# Fitting an antibody to the UPF0235 protein GSUB_11735

How does an antibody grip a surface where nonpolar side chains, exposed backbone and charges of both signs lie close together? That is the problem at this site on the bacterial UPF0235 protein GSUB_11735.

Target sequence, possibly one domain of the protein: MNSALTETQEGVIVAVYVQPRASRDEVVGMHGDALRVRLTAPPVEGAANRRCREFLAKLFGVPKSDVALVSGDKSRHKRLLIRGVDAAAAFERLK

Starting antibody Fv: VH: EVTLKESGPALVKPTQTLTLTCTFSGFSLSTFAVGVGWIRQPPGKALEWLANIWHDDEKYYNPSLKNRLTISKDTSKNQVVLTMTNMDPVDTATYYCARVVLVNFDVWGQGTMVTVSS VL: DIQMTQSPSSLSASVGDRVTITCLASEDISKQLAWYQQKPGKAPKLLIYAAKTLQSGVPSRFSGSGSGTDYTLTISSLQPEDFATYYCQQTYTTTRTFGGGTKVEIK

Predicted starting complex, target first:
């Protein structure tokens, strides 16, 4: 199981390390115990969070409204809850 | 059974610092994605969020009050402490602590009334 | 900072009525919204989270809906125990914001 994924009763929490100002949204490996993700969002407060929700929703095959920010609103280190998936299903999406 | 109980002074003078303790049972602040928050309510008025502290010691404060608030925890004692400096009569309110799991306040304490007056 | 505006501030209704309460966010909060019920002299109680998901133990006459900035709490058939004040709360950011509340009174 990937160290960035933690099972909860509502779904999976994904730990991410966000790099804004990318040319495309993509997972580029790990940053410690977090997924290292690049996002096309500008370095403006709130934009990275909105883009992160959108990207993770697409990545895990859930509606954007099933992605909730748990921590890291103003940090590159974020935790997001992905509702309606378990850790095994989420891990399959990362392969 | 999850319970939380607020304790602290019922009366505080203007300019003094308020210290409130939330003592809880039935859960641990070492549990992933669990936290405790503080919310206040002036008599007859709306709820106002004050602060959250999380299992990993991350802390979030109401931006309009952040210079006056400090939140801390003692996981071994099942306690969370809120301090609020420079109290004023407008800070008269019932103060609640509540458990937050993931994003929602799912269990609340009974609240403690704090009156600020000379 | 995200402002939450509830309307109406109060309403009067009879047992059996359908009651609708509105919550407006100052920006798109992507259904990251909770509803709380508070009876006089009591602590608030979580009713609904993620705009539409009922908390365990909450009667099915309560429902939530909405998207973007506009959200609604509905009580399909008001019961005597439902006379209370209702608060919405955005959970979109790590800081929290409550609405001003809606008091539901017996007619």
């Amino acid at each position: 199981m990937n160290s960035a994924l933690t099972e909860t009763q509502e779904g999976v929490i994904v730990a991410v390390y966000v790099q804004p100002r990318a040319s495309r949204d993509e997972v580029v490996g790990m940053h410690g115990d977090a997924l290292r993700v690049r996002l096309t969002a500008p370095p403006v407060e709130g934009a990275a969070n909105r883009r992160c929700r959108e990207f993770l929703a697409k990545l895990f095959g859930v509606p954007k409204s099933d992605v909730a920010l748990v921590s890291g609103d103003k940090s590159r280190h974020k935790r997001l809850l992905i509702r309606g998936v378990d850790a095994a299903a989420a891990f399959e999406r990362l392969k | 059974e999850v319970t939380l109980k607020e304790s602290g002074p019922a009366l505080v003078k203007p300019t003094q610092t308020l210290t409130l303790t939330c003592t809880f049972s039935g859960f641990s602040l070492s549990t992933f994605a669990v936290g405790v928050g503080w919310i206040r309510q002036p008599p007859g008025k709306a709820l106002e969020w004050l602060a959250n502290i999380w299992h990993d010691d991350e802390k979030y404060y109401n931006p309009s009050l952040k210079n006056r608030l400090t939140i801390s925890k003692d996981t071994s004692k099942n306690q969370v402490v809120l301090t609020m400096t420079n109290m004023d009569p407008v800070d008269t309110a019932t103060y609640y602590c509540a458990r937050v799991v993931l994003v929602n306040f799912d269990v609340w304490g009974q609240g403690t009334m704090v009156t600020v007056s000379s | 900072d995200i402002q939450m505006t509830q309307s109406p501030s109060s309403l009067s209704a009879s047992v059996g009525d359908r009651v609708t309460i509105t919550c407006l966010a100052s920006e798109d909060i992507s259904k990251q919204l909770a509803w709380y019920q508070q009876k006089p002299g009591k602590a608030p109680k979580l009713l609904i989270y993620a705009a539409k998901t009922l908390q365990s133990g909450v009667p099915s006459r309560f429902s939530g809906s909405g998207s973007g900035t506009d959200y609604t709490l509905t009580i399909s058939s008001l019961q005597p125990e439902d006379f209370a004040t209702y608060y919405c709360q955005q959970t979109y950011t790590t800081t929290r914001t409550f609405g001003g509340g809606t008091k539901v009174e017996i007619k």

Antibody residues carry H: for the heavy chain or L: for the light chain, while target residues have no prefix. Numbering is sequential along each chain. All structures and outcomes here are computed predictions, untested by experiment. Each step is compared with the working design, the best one so far.

## L:Thr94 to Gln

Is the L:Thr94 to Gln variant a stronger or weaker binder than the start?

A far weaker one, by prediction. This CDR-L3 threonine rests against Leu69, Ser71 and Asp73. Glutamine may be too long to fit, but the variant yields no reliable structure to inspect.

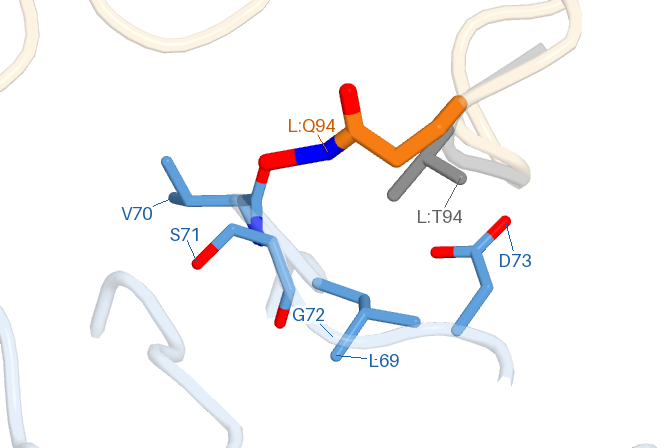
L:Thr94 (gray) to Gln (orange), with target residues Leu69 through Asp73 in blue. Here and below, any dashes link polar atoms that lie close in one sampled model; the text goes by what most predictions agree on, which may be fewer bonds.

## H:Asp56 to Asn

What happens to affinity when H:Asp56 becomes Asn?

Predicted affinity falls sharply. The CDR-H2 aspartate forms a salt bridge with Arg79, and with asparagine the antibody cannot be placed with confidence. Since the two side chains are similar in size, charge is probably what matters.

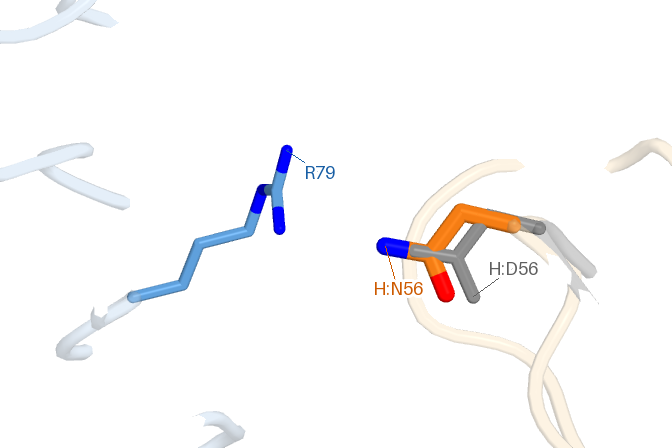
H:Asp56 to Asn, beside Arg79.

## H:Phe32 to Ile, H:Val100 to Leu and L:Thr95 to Arg

How does predicted affinity change with H:Phe32 to Ile, H:Val100 to Leu and L:Thr95 to Arg together?

It rises, and all three enter the working design. In CDR-H1, isoleucine keeps phenylalanine's contact with Thr6 but gives up Ile13 and Arg79. Neither residue at H:100 in CDR-H3 touches the target consistently, while arginine in CDR-L3 replaces an unengaged threonine and approaches the like charge of Lys74. Elsewhere, H:Trp54 meets Val70 and L:Thr94 leaves Leu69. No single replacement can be credited.

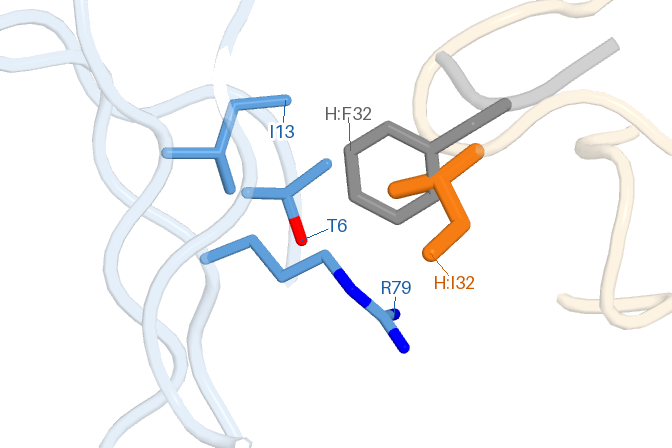
H:Phe32 to Ile, with Thr6, Ile13 and Arg79.

## L:Ser30 to Asp

By the best estimate, does L:Ser30 to Asp strengthen, weaken or preserve binding?

It strengthens predicted binding and is carried forward. The CDR-L1 serine only grazes Arg53, Lys64 and Ser65. Aspartate lies against Arg53 and Ser65 and forms salt bridges with Arg53 and Lys64, so matching this basic patch likely explains the gain. L:Arg96 also gains a hydrogen bond to the Val70 backbone, while L:Gln32 loses one to Arg83.

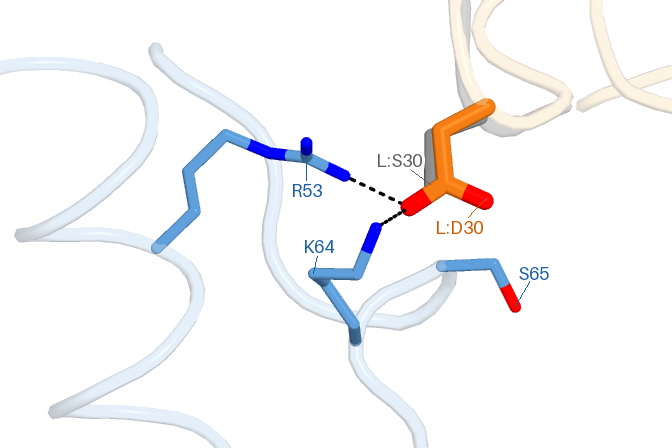
L:Ser30 to Asp, with Arg53, Lys64 and Ser65.

## L:Thr91 to Ile

Does L:Thr91 to Ile improve or worsen binding?

It worsens modelled binding. The CDR-L3 threonine brushes Leu69, whereas isoleucine makes no lasting contact, and the bond from L:Arg96 to Val70 disappears. A bulkier, nonpolar side chain may disturb the loop.

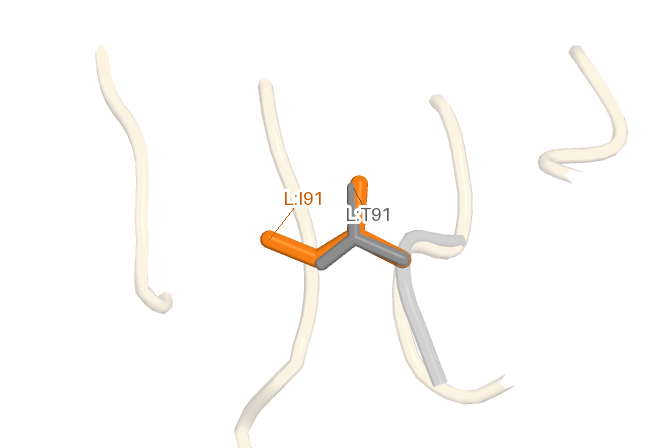
L:Thr91 to Ile, with no target residue near enough to draw.

## H:Leu102 to Val, L:Asp30 to Ser and L:Thr93 to Ser

Do H:Leu102 to Val, L:Asp30 to Ser and L:Thr93 to Ser together make a stronger or weaker binder?

A much weaker one is predicted, with no dependable bound structure. The replacements shorten a CDR-H3 leucine lying against Glu10, Ile13 and Leu81, remove the charge paired with Arg53 and Lys64, and trim a threonine that skims Asp73. Losing the helpful aspartate probably contributes, but the effects cannot be separated.

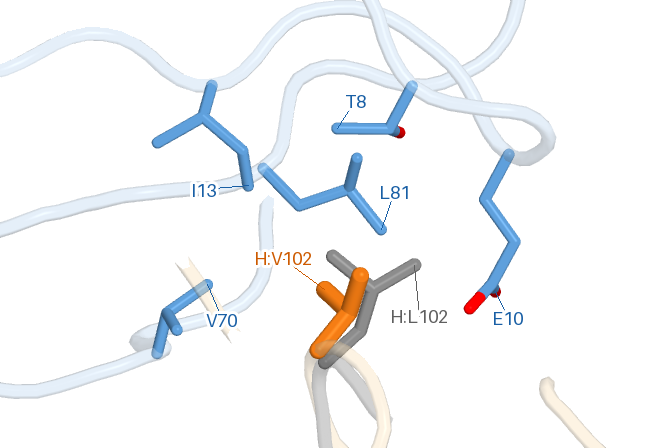
H:Leu102 to Val, with Thr8, Glu10, Ile13, Val70 and Leu81.

## L:Lys31 to Thr

What happens to affinity when L:Lys31 becomes Thr?

Computed affinity falls steeply. Both side chains touch Ser65 from CDR-L1, so the contacts do not explain the loss.

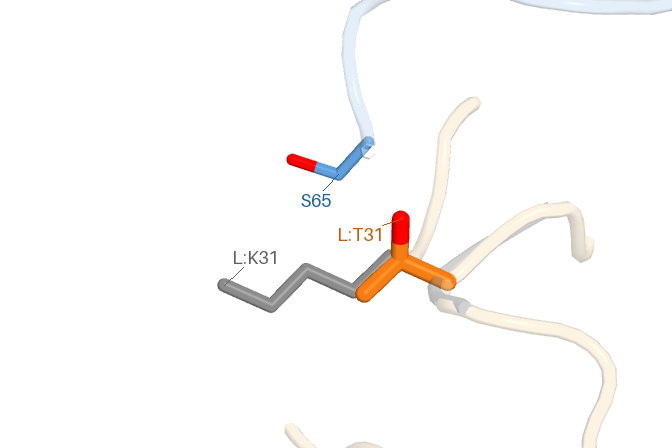
L:Lys31 to Thr, beside Ser65.

## H:Tyr60 to Phe

How does predicted affinity respond to H:Tyr60 to Phe?

It falls. Either ring in this CDR-H2 position sits against Ser71, but only tyrosine has a hydroxyl to hydrogen bond with the Gly72 backbone. That bond is the likely difference.

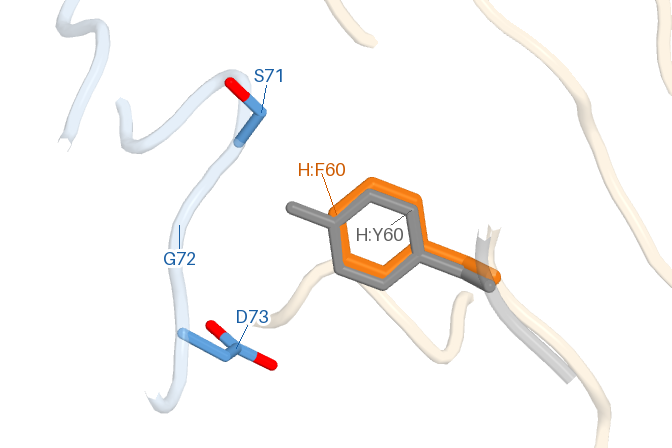
H:Tyr60 to Phe, with Ser71, Gly72 and Asp73.

## L:Arg96 to Glu

Is L:Arg96 to Glu expected to strengthen, weaken or preserve binding?

It weakens binding greatly, by this estimate. Arginine reaches from CDR-L3 to the Val70 backbone, while glutamate finds no steady partner. Beyond that lost hydrogen bond, reversing the charge may unsettle the surrounding loops.

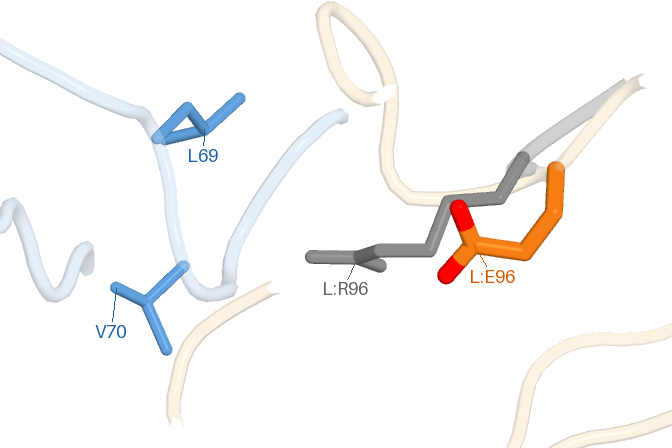
L:Arg96 to Glu, with Leu69 and Val70.

## H:Trp54 to Phe

Does H:Trp54 to Phe improve or worsen binding?

Neither; the prediction looks neutral, and the working design is unchanged. The CDR-H2 tryptophan presses on Val70, while phenylalanine only skims Val70 and Ser71, and L:Thr94 loses contact with Ser71. The large ring appears dispensable.

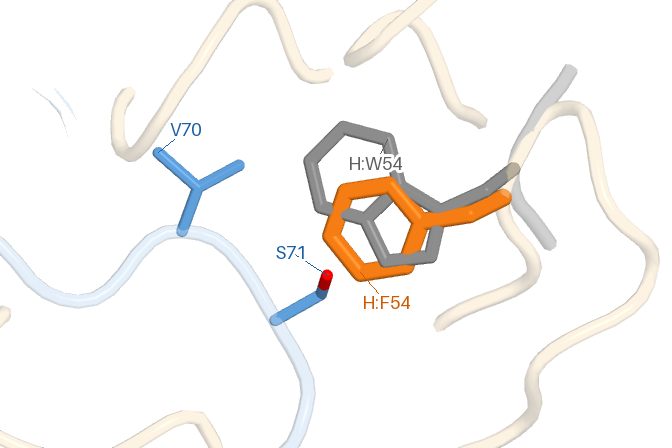
H:Trp54 to Phe, with Val70 and Ser71.

## L:Gln32 to Glu

Which describes the L:Gln32 to Glu variant, a stronger binder or a weaker one?

A far weaker one, as modelled. The CDR-L1 glutamine hydrogen bonds to the Ser65 backbone. Glutamate instead touches Ala68 and forms a salt bridge with Arg83, and L:Arg96 loses its bond to Val70. A carboxylate cannot donate a hydrogen bond as an amide can, and the new charge pair apparently fails to compensate.

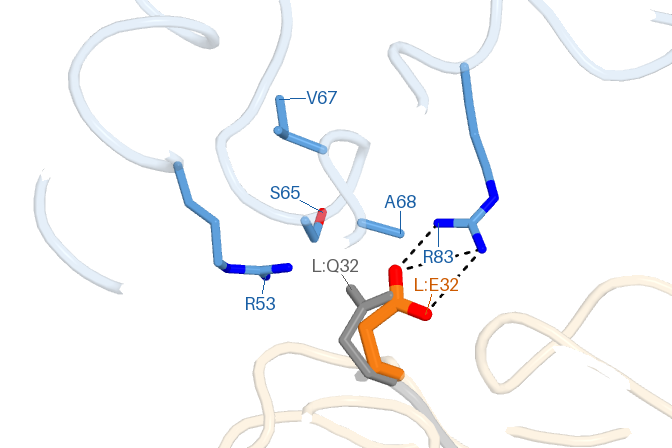
L:Gln32 to Glu, with target residues including Ser65, Ala68 and Arg83.

## H:His55 to Asp

What happens to affinity when H:His55 becomes Asp?

Predicted affinity holds steady, and histidine stays. Aspartate turns a marginal CDR-H2 contact with Arg79 into a salt bridge. It may add little because neighbouring H:Asp56 already pairs with that arginine.

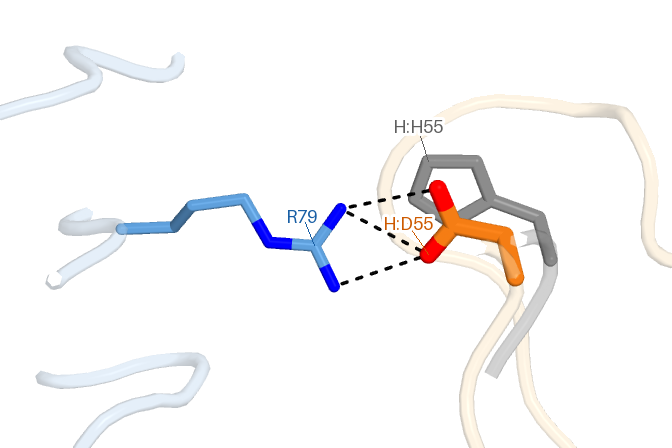
H:His55 to Asp, beside Arg79.

## H:Trp54 to Leu

How does predicted affinity change with H:Trp54 to Leu?

It rises, and leucine joins the working design. Tryptophan's packing against Val70 gives way to light contact with Val70 and Ser71, and L:Arg96 loses its backbone bond, which is evidently not essential. These contacts do not explain the gain. Since phenylalanine is neutral, a smaller, nonaromatic shape may fit better.

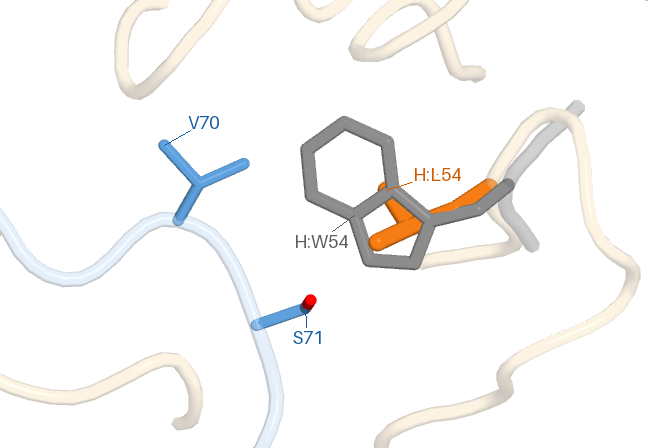
H:Trp54 to Leu, with Val70 and Ser71.

## L:Tyr92 to Asp

Would L:Tyr92 to Asp strengthen, weaken or preserve binding?

It weakens binding, by the computed estimate. The CDR-L3 tyrosine lies against Arg53, and aspartate exchanges that packing for a salt bridge. The ring may be worth more, particularly as L:Asp30 already offers Arg53 a negative charge.

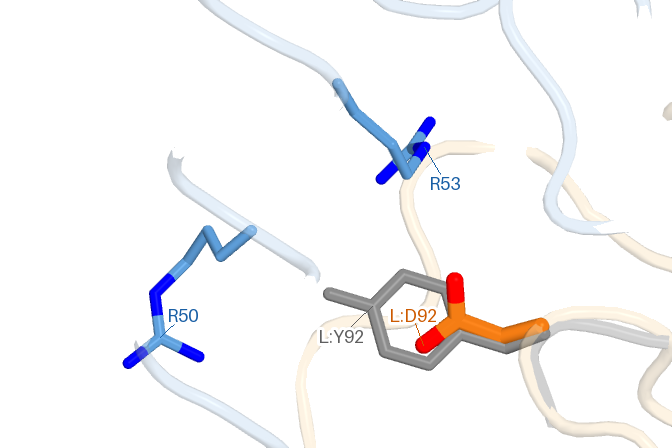
L:Tyr92 to Asp, with Arg50 and Arg53.

## L:Gln32 to Met

Does L:Gln32 to Met improve or worsen binding?

It greatly worsens predicted binding. Methionine touches Arg53, Ser65 and Ala68 but lacks the hydrogen bond to the Ser65 backbone. Glutamate loses the same bond, which suggests that neither packing nor charge substitutes for the amide.

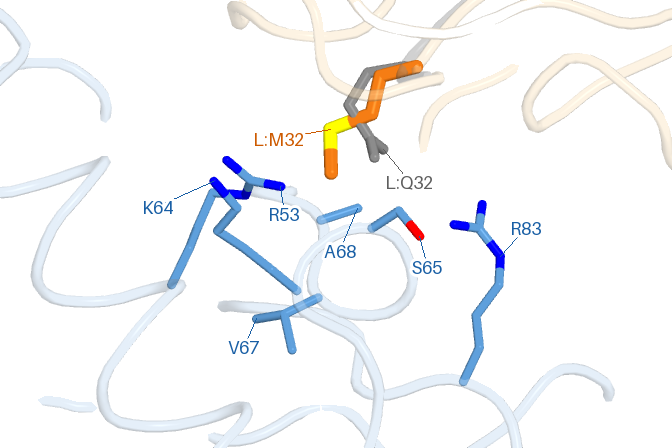
L:Gln32 to Met, with target residues including Arg53, Ser65 and Ala68.

## H:Tyr60 to Phe alongside H:Leu54

With H:Leu54 in place, does H:Tyr60 to Phe give a stronger or weaker binder?

A weaker one is again predicted. The ring keeps its contact with Ser71 and loses the Gly72 bond. H:Glu58 now hydrogen bonds to Ser71 and the Gly72 backbone, apparently without making up the loss.

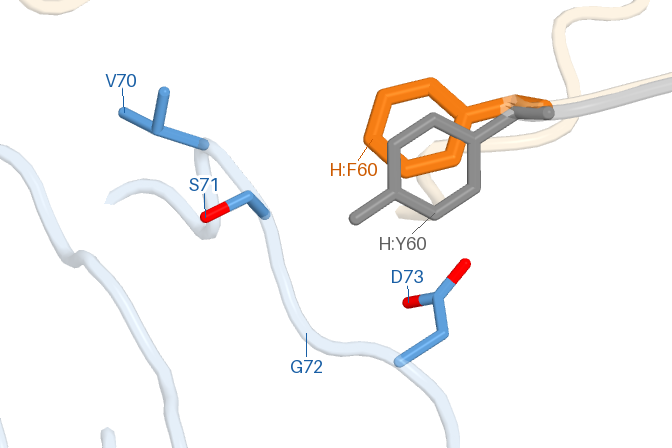
H:Tyr60 to Phe, with Val70 through Asp73.

## L:Arg95 to Trp

What happens to affinity when L:Arg95 becomes Trp?

Modelled affinity holds steady, so arginine remains. It pairs with Glu45 but sits near the positive Lys74. Tryptophan instead rests on Asp73, and L:Thr94 regains Leu69. The gains and losses may roughly cancel.

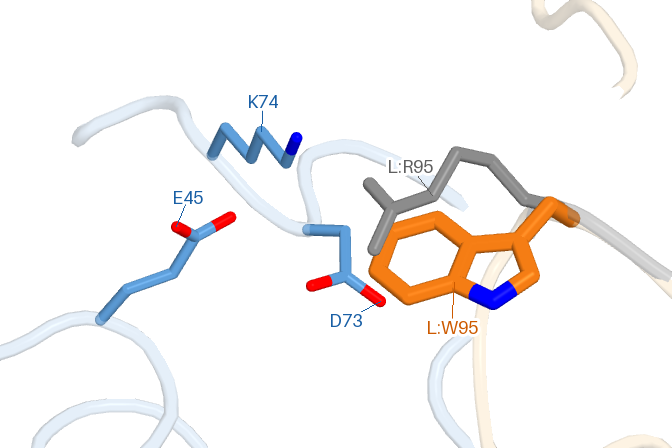
L:Arg95 to Trp, with Glu45, Asp73 and Lys74.

## What does this target want from a binder?

The best design overall carries H:Phe32 to Ile, H:Trp54 to Leu, H:Val100 to Leu, L:Ser30 to Asp and L:Thr95 to Arg. It is predicted to bind far better than the start, with a confidently modelled interface.

Final sequence: VH: EVTLKESGPALVKPTQTLTLTCTFSGFSLSTIAVGVGWIRQPPGKALEWLANILHDDEKYYNPSLKNRLTISKDTSKNQVVLTMTNMDPVDTATYYCARLVLVNFDVWGQGTMVTVSS VL: DIQMTQSPSSLSASVGDRVTITCLASEDIDKQLAWYQQKPGKAPKLLIYAAKTLQSGVPSRFSGSGSGTDYTLTISSLQPEDFATYYCQQTYTTRRTFGGGTKVEIK

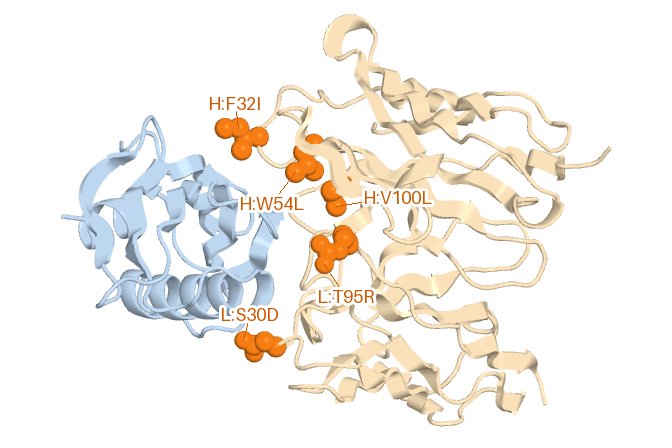
The final complex, with the target pale blue, the antibody pale orange and side chains that differ from the start as orange spheres.

The predictions favor aspartates at H:56, facing Arg79, and L:30, facing Arg53. They also favor side chains that hydrogen bond to target backbone: glutamine at L:32 for Ser65 and tyrosine at H:60 for Gly72. Tyrosine suits L:92 against Arg53, and compact threonine suits L:94 beside Asp73. H:Leu102 and H:Val103 cover the nonpolar Ile13, Leu81 and Val70, though neither is tested alone. Leucine at H:54, lysine at L:31, threonine at L:91 and arginine at L:96 are preferred for less certain reasons.

The predictions discourage trading a backbone hydrogen bond at L:32, or a well-placed ring at L:92, for a new salt bridge. Added negative charge helps at L:30, where serine makes little contact, but brings no gain at H:55, where the target's arginine already has a partner.